Side-chain replacements in a nanobody against a thermonuclease family protein

The target was a thermonuclease family protein from Roseobacteraceae, possibly a single domain of it. The site combined a helical surface, largely nonpolar at its center, with flanking loops rich in polar and charged residues. All structures and binding effects described here are model predictions, and experiments might show otherwise.

Target sequence: MVDGDTLWLGRIKVRLNGIDAPERGQPRFAAATRALRDVTRGQVVTRRLNGEKSYDRYIGSCFVGSVDVAAFVIASGNALDCARYSGGRYRSLETQEARRYITQAPYC

Starting nanobody sequence: QVQLVESGGGLVQPGRSLRLSCAASGYSYRFYLMAWYRQAPGKQRELVASIMSDGSTNYADSVKGRFTISRDNGKNTVYLQMNSLKPEDTAVYYCNVNVLTYWGQGTQVTVSS

Co-folded model of the target and the binder:
């Protein structure tokens, strides 16, 4: 597990598309990391990569059964929708606490 | 597939209370997050309250202090106690678990004089 929007799947690193999770040193960093770990721990994680890479990461979505793990982290109050890349797909899942305490990255 | 059955809605006067229930069953391995959303006519669905398996909660500002979310892990059931109801709380209320992308029929709550 890397952080709240990036995880290891075998030998590859996947950056979850359309989610803006706190970076190290920001409020809720540990909680976001823990949320992603909790929803994926002990589960089969299915990936859907969009063919893009960013540095050492593939870009895409990950699922546990029918659960979009990015949606889970956002709905748990630990990340924001990143509308530039999501098209607003996760906006309705944001908690007001997350909007209050998480500063959105400028590229969203 | 996870099945979600919402109940407890109705027509009530302002200031009254309702308690909503949602039973979750089916293929889910664990219910880490249970939540209530609502959708009023002509508006987007919005989060009302959520509760994690560790008991931590989130509330929309419009319902804080009036609504209480709770869960019974033995029954895989989430509850929403709605006190001091206002006309603006009128909506169809939906539960969701682990942020599933599909929704049930919901339960109608109408607050009217």
């Amino acid at each position: 597990m890397v952080d709240g929007d990036t995880l290891w799947l075998g030998r590859i690193k996947v950056r979850l598309n359309g989610i803006d999770a706190p970076e190290r040193g920001q409020p809720r960093f540990a909680a976001a990391t823990r949320a992603l770990r909790d929803v994926t721990r002990g589960q089969v994680v299915t990936r859907r990569l969009n063919g893009e890479k960013s540095y050492d990461r593939y870009i895409g979505s990950c699922f546990v059964g029918s659960v979009d793990v990015a949606a889970f982290v956002i709905a748990s109050g630990n990340a924001l929708d990143c509308a530039r890349y999501s098209g607003g797909r996760y906006r309705s899942l944001e908690t007001q606490e997350a909007r209050r305490y998480i500063t959105q990255a400028p590229y969203c | 597939q996870v099945q979600l059955v919402e109940s407890g809605g109705g027509l009530v006067q302002p200031g009254r209370s309702l308690r909503l229930s949602c039973a979750a069953s089916g293929y889910s391995y664990r219910f880490y997050l249970m939540a209530w959303y609502r959708q009023a006519p002509g508006k987007q669905r919005e989060l009302v309250a959520s509760i994690m398996s560790d008991g931590s909660t989130n509330y929309a500002d419009s319902v804080k202090g009036r609504f209480t979310i709770s869960r019974d892990n033995g029954k895989n059931t989430v509850y929403l106690q709605m006190n001091s109801l206002k006309p603006e709380d009128t909506a169809v209320y939906y539960c969701n678990v682990n942020v599933l992308t599909y929704w049930g029929q919901g339960t109608q709550v109408t607050v009217s004089s």

Numbering runs sequentially along each chain, without an antibody scheme. In the starting model, binder Leu33 and Val99 lay against target Phe72 and Ala75. The binder's first antigen-binding loop, CDR1, reached target Asp38, Val39, Arg41 and Gln43, while CDR2 and the framework met Ser76 and the stretch from Leu93 to Arg100. Each trial altered the incumbent, the best design so far, and was compared with it. Every replacement was in the binder.

Trial 1. Under Met52→Leu, predicted binding to the target was essentially unaffected. Methionine at this CDR2 position rested against target Ser76, and leucine did the same, suggesting that either medium-sized nonpolar side chain could serve. Binder Tyr29 lost its contact with target Gln43 at no evident cost. The starting design remained the incumbent.

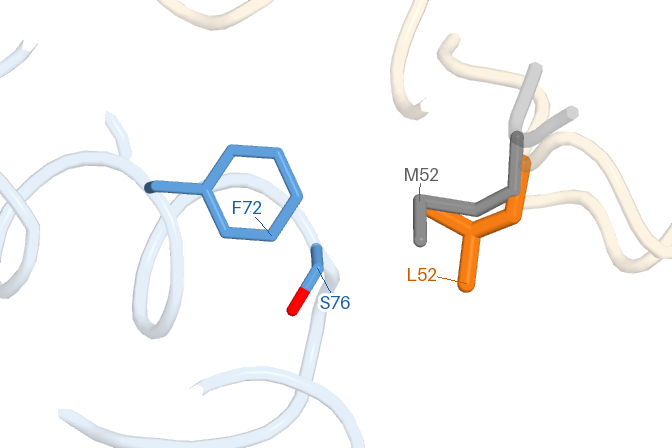
Met52→Leu beside target Phe72 and Ser76, with the old side chain in gray, the new one in orange and target residues in blue. In every panel, a dashed line is a polar contact in that particular model; only those that persist from model to model count as bonds in the text.

Trial 2. Following Val99→Arg, predicted binding was reduced. This CDR3 valine had nestled among target Ala71, Phe72, Ala75 and Leu93, but the arginine variant could not be placed on the target with confidence. A long, charged side chain was probably a poor match for that compact, nonpolar patch. Valine stayed.

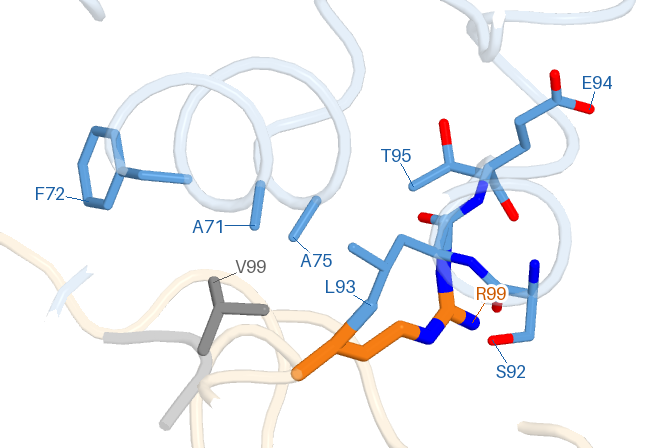
Val99→Arg with target Ala71, Phe72, Ala75, Leu93 and nearby residues.

Trial 3. In silico, Tyr29→Ile lowered affinity for the target. The CDR1 tyrosine had leaned on target Gln43, and with isoleucine no reliable binding arrangement emerged. Since the Gln43 contact had been dispensable in trial 1, tyrosine may have mattered more for the shape of the loop. The replacement was dropped.

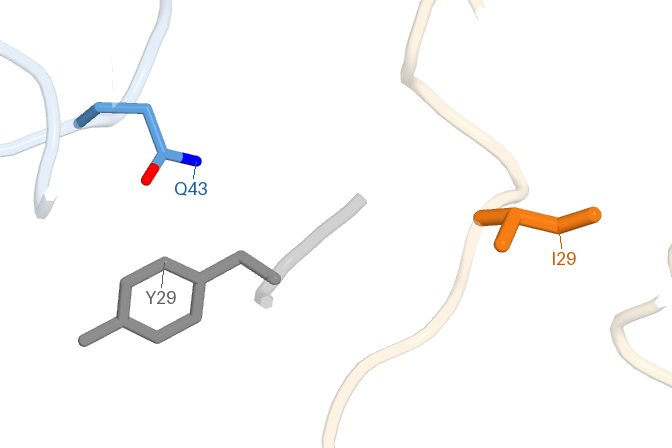
Tyr29→Ile near target Gln43, with the variant laid onto the earlier design's pose.

Trial 4. The sequence containing Tyr29→Trp/Asn58→Tyr was predicted to bind the target more loosely. Binder Tyr29 had touched target Gln43, and Asn58 in CDR2 had touched target Thr95, but the variant's position on the target was uncertain. Both replacements added bulk and either could have disturbed the fit. Neither was kept.

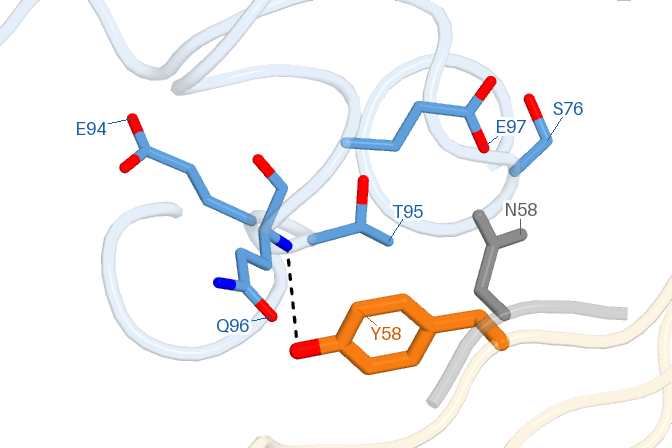
Asn58→Tyr with target Ser76 and Glu94 through Glu97.

Trial 5. Under Arg30→Lys/Thr57→Arg, modelled binding was about the same. Arg30 in CDR1 had hydrogen-bonded to the backbone of target Arg41 while sitting near that residue's positive charge. Lysine made no lasting contact, so losing the bond may have been offset by relief from repulsion. CDR2 position 57 had no stable partner as threonine or arginine, and binder Tyr32 slipped off target Val39. The incumbent stood.

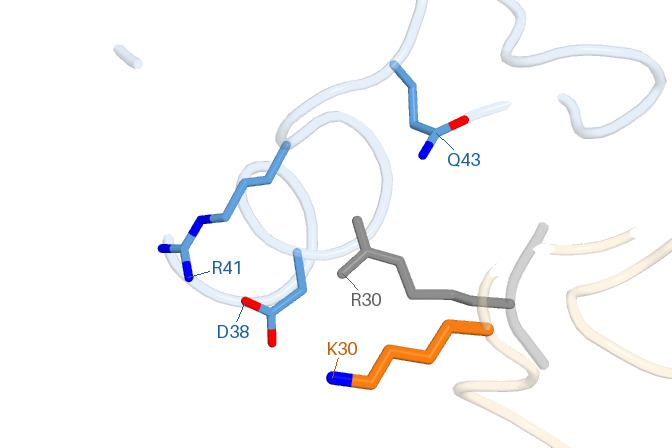
Arg30→Lys near target Asp38, Arg41 and Gln43.

Trial 6. Following Leu33→Ile, predicted binding was practically unaltered. Isoleucine preserved this CDR1 residue's packing against target Phe72 and Ala75 and also reached Ser76, as suited a nonpolar side chain of equal size. Meanwhile, binder Arg30 and Tyr32 lost their hydrogen bonds to the backbone of target Arg41 and Asp38, respectively, perhaps cancelling any gain. Leucine was retained.

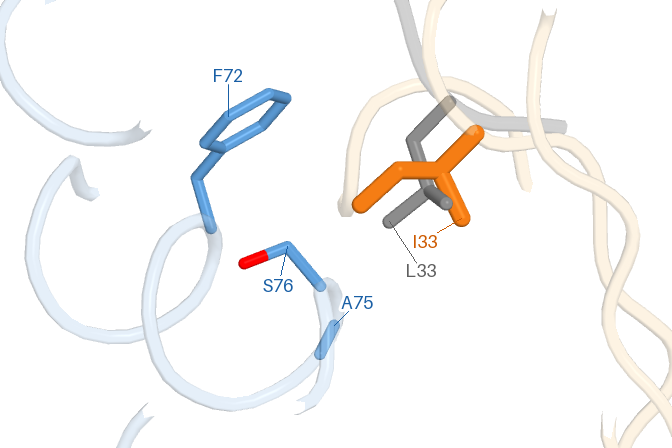
Leu33→Ile against target Phe72, Ala75 and Ser76.

Trial 7. In silico, Leu33→Val weakened affinity for the target. Where leucine had covered target Phe72 and Ala75, valine left the complex without a dependable pose. Valine branches next to the backbone just as the tolerated isoleucine does, so its shorter reach was the likelier problem. The incumbent was unchanged.

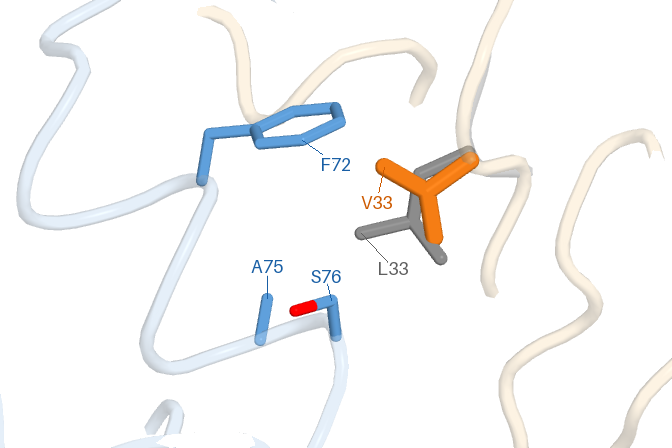
Leu33→Val with target Phe72, Ala75 and Ser76.

Trial 8. The sequence containing Asn58→Tyr/Val99→Ile bound the target more loosely in the prediction. With no trustworthy pose, neither the contact of position 58 with target Thr95 nor the packing of position 99 around target Phe72 could be confirmed. Tyr58 had now appeared in two weaker variants, though never alone, and the larger Ile99 could equally have been responsible here. Both were discarded.

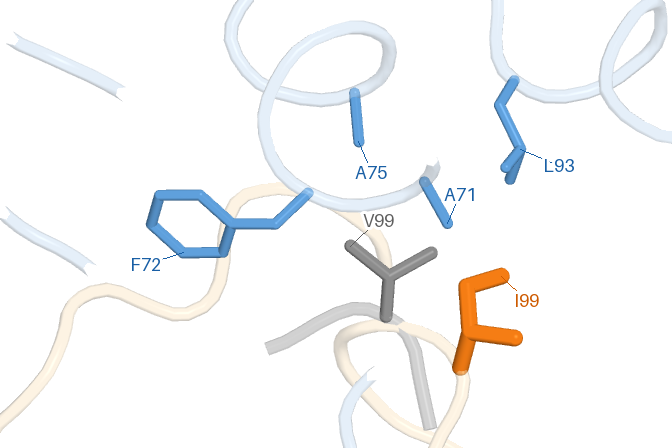
Val99→Ile among target Ala71, Phe72, Ala75 and Leu93.

Trial 9. Under Val99→Ala, predicted binding was far better. Alanine still met target Ala71 and Phe72 but gave up Ala75 and Leu93, and binder Tyr32 lost touch with target Val39. The adjacent binder Leu100, however, now settled against target Ser66 and Val67. A smaller side chain may have let CDR3 seat more comfortably, bringing its neighbor onto the target loop. This variant became the incumbent.

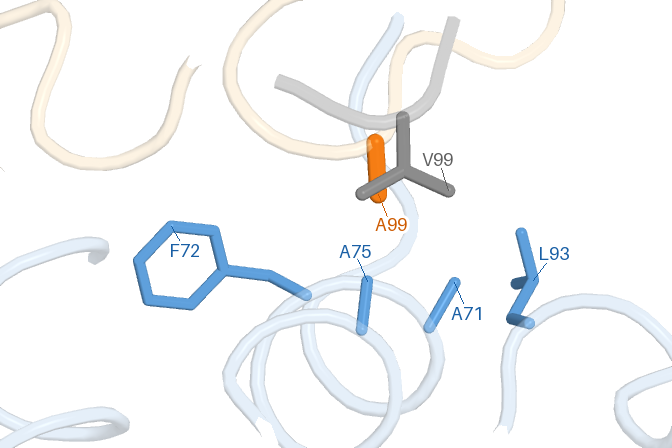
Val99→Ala among target Ala71, Phe72, Ala75 and Leu93.

Trial 10. Following Tyr32→Trp/Leu100→Phe, computed binding was reduced. In CDR1, tryptophan reproduced tyrosine's hydrogen bond to the backbone of target Asp38 and its packing on Asp38 and Phe72. In CDR3, phenylalanine kept target Val67 but lost Ser66. The larger rings thus found no new partners, although the decline could not be assigned to either one. The pair was not carried forward.

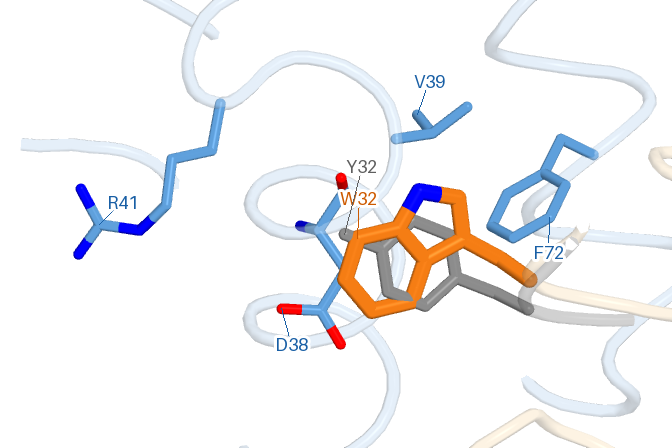
Tyr32→Trp with target Asp38, Val39, Arg41 and Phe72.

Trial 11. In silico, Phe31→Ile raised affinity for the target. Neither side chain at this CDR1 position touched the target consistently, so the contacts did not explain the gain. An indirect effect on the loop's conformation was one possibility. Ile31 joined Ala99 in the new incumbent.

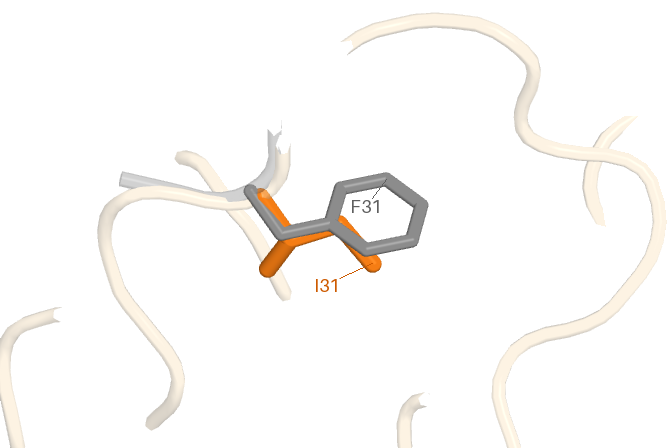
Phe31→Ile, with no target residue close enough to be drawn.

Trial 12. The sequence containing Tyr27→Phe/Asn58→Asp was predicted to bind about as tightly as the incumbent. In CDR1, Tyr27 had only grazed target Val67 and phenylalanine made no regular contact, while binder Tyr29 shifted from target Gln43 to Val67. Asp58 kept target Thr95, added packing on Gln96 and hydrogen-bonded to the backbone of Gln96 and Glu97. It also brought a negative charge close to Glu97, which may have cancelled the benefit. Neither replacement was adopted.

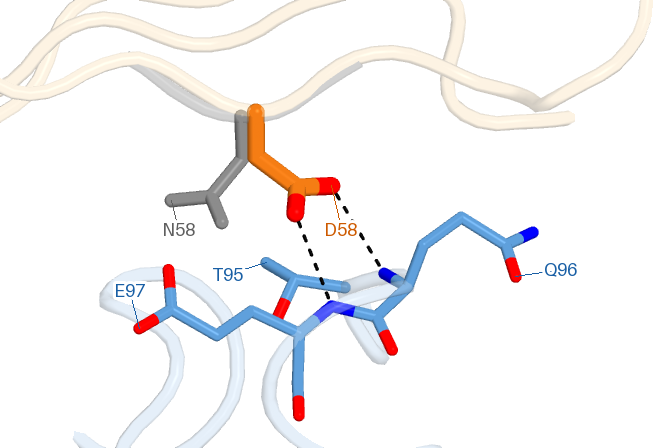
Asn58→Asp beside target Thr95, Gln96 and Glu97.

Trial 13. Under Ala99→Met, modelled binding was worse. Methionine extended alanine's contacts with target Ala71 and Phe72 to Ala75 and Leu93, and its backbone hydrogen-bonded to that of target Asp68. Binder Asn98 and Thr101 also gained contacts, with target Val67 and Phe63, respectively. These additions did not account for the decline, but the result fitted the idea that bulk at position 99 hindered the seating of CDR3. Alanine stayed.

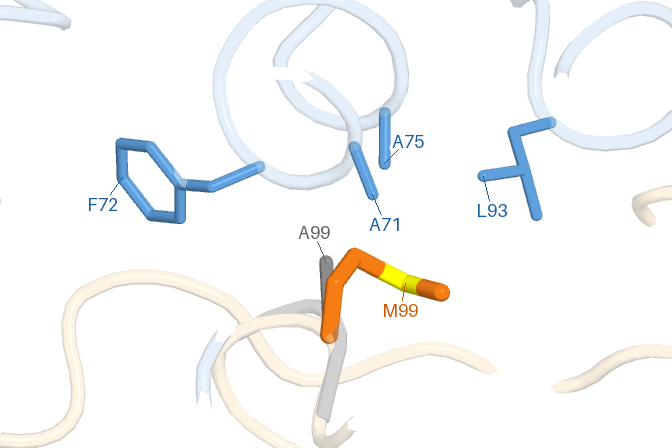
Ala99→Met among target Ala71, Phe72, Ala75 and Leu93.

Trial 14. Following Tyr59→Trp, predicted binding was largely unaltered. Either ring at this CDR2 position merely brushed target Gln96, so extra aromatic surface probably had little to work with. Binder Lys64 was no longer close to the like-charged target Arg100, but no clear benefit followed. The incumbent kept its tyrosine.

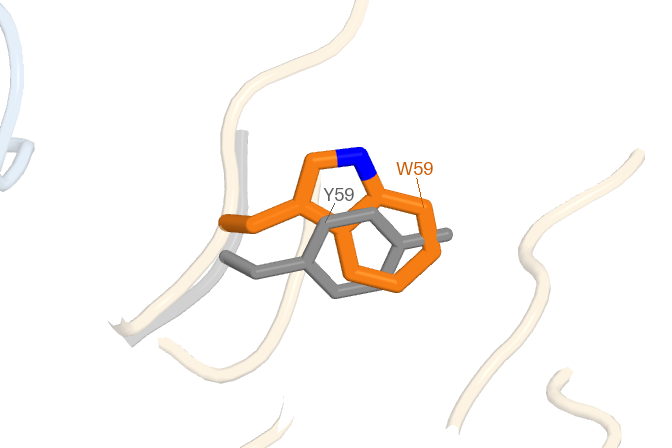
Tyr59→Trp, with no target residue near enough to appear.

Trial 15. In silico, Tyr32→Leu/Leu100→Asp raised affinity for the target. Leu32 gave up tyrosine's hydrogen bond but packed against target Asp38, Val39 and Phe72, while binder Arg30 bonded to the backbone of both Asp38 and Arg41. Asp100 preserved the packing on target Ser66 and Val67 and added a hydrogen bond to Ser66. Elsewhere, binder Tyr29 moved from target Gln43 to Val67, Met52 left target Ser76, and Ala99 left target Phe72. Leucine plausibly suited the nonpolar Val39 and Phe72, and aspartate the serine hydroxyl, but their contributions could not be separated. Both entered the incumbent.

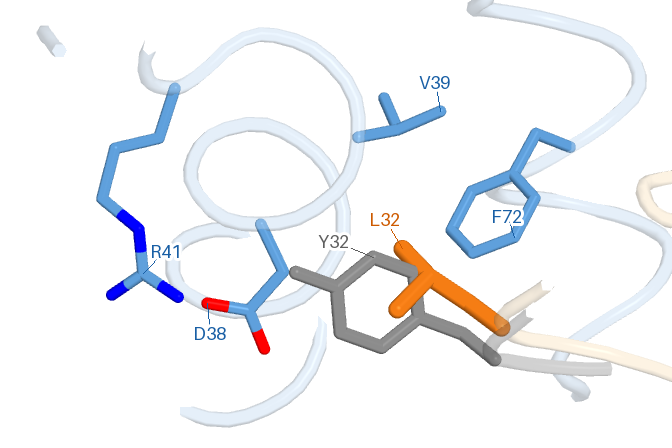
Tyr32→Leu with target Asp38, Val39, Arg41 and Phe72.

Trial 16. The sequence containing Ala99→Val/Asp100→His was predicted to bind more loosely. Valine touched target Ala71 and Leu93, just as alanine had. Histidine kept a hydrogen bond to target Ser66 but lost the packing on Ser66 and Val67. Binder Asn98 and Tyr29 also left Val67, with Tyr29 moving to target Val64 and Gly65, while Met52 regained target Ser76. The loosened hold on Val67 may explain the decline, though either replacement could have caused it. Neither was retained.

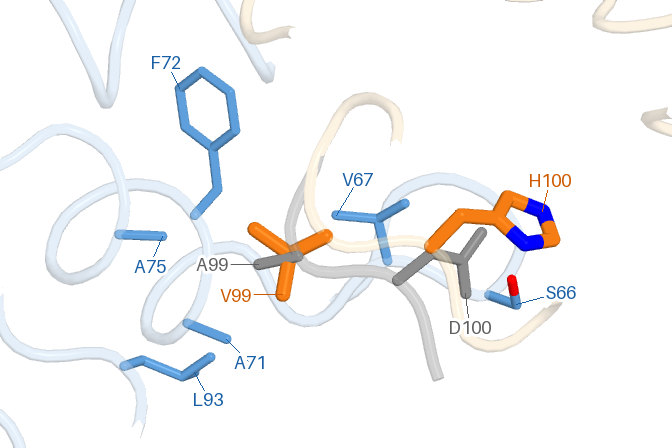
Ala99→Val/Asp100→His with target Ser66, Val67, Ala71, Phe72, Ala75 and Leu93.

The best design overall came from trial 15 and carried Phe31→Ile/Tyr32→Leu/Val99→Ala/Leu100→Asp. Its predicted binding was far better than that of the starting nanobody, and its interface was modelled with confidence.

Final sequence: QVQLVESGGGLVQPGRSLRLSCAASGYSYRILLMAWYRQAPGKQRELVASIMSDGSTNYADSVKGRFTISRDNGKNTVYLQMNSLKPEDTAVYYCNVNADTYWGQGTQVTVSS

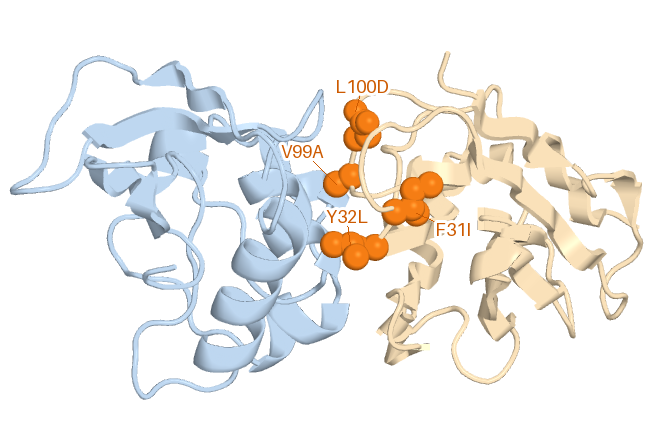
The whole final complex, with the target in pale blue, the binder in pale orange and side chains that differ from the start as orange spheres.

The predictions favored a binder that covered the target's nonpolar center with modestly sized side chains. Binder Leu32, Leu33, Met52 and Asn98 surrounded target Phe72, with position 33 needing the reach of leucine or isoleucine. Position 99, facing target Ala71 and Leu93, did best as alanine. Target Val67 was held by binder Tyr29, Asn98 and Asp100, the last a short polar residue that also hydrogen-bonded to target Ser66. Isoleucine was preferred to phenylalanine at position 31, without any steady contact.

Around this core, binder Arg30 bonded to the target backbone at Asp38 and Arg41, Tyr37 met target Leu93, and Leu47 and Asn58 met target Thr95. Framework Asp61 and Lys64 formed salt bridges with target Arg100 and Glu97, respectively, although neither was tested by replacement. The predictions argued against bulk or positive charge at position 99, shortening Leu33 and exchanging Tyr29 for isoleucine. Larger rings at positions 29, 32, 58 and 100 also appeared in weaker designs, but only in paired replacements, so that warning was less certain.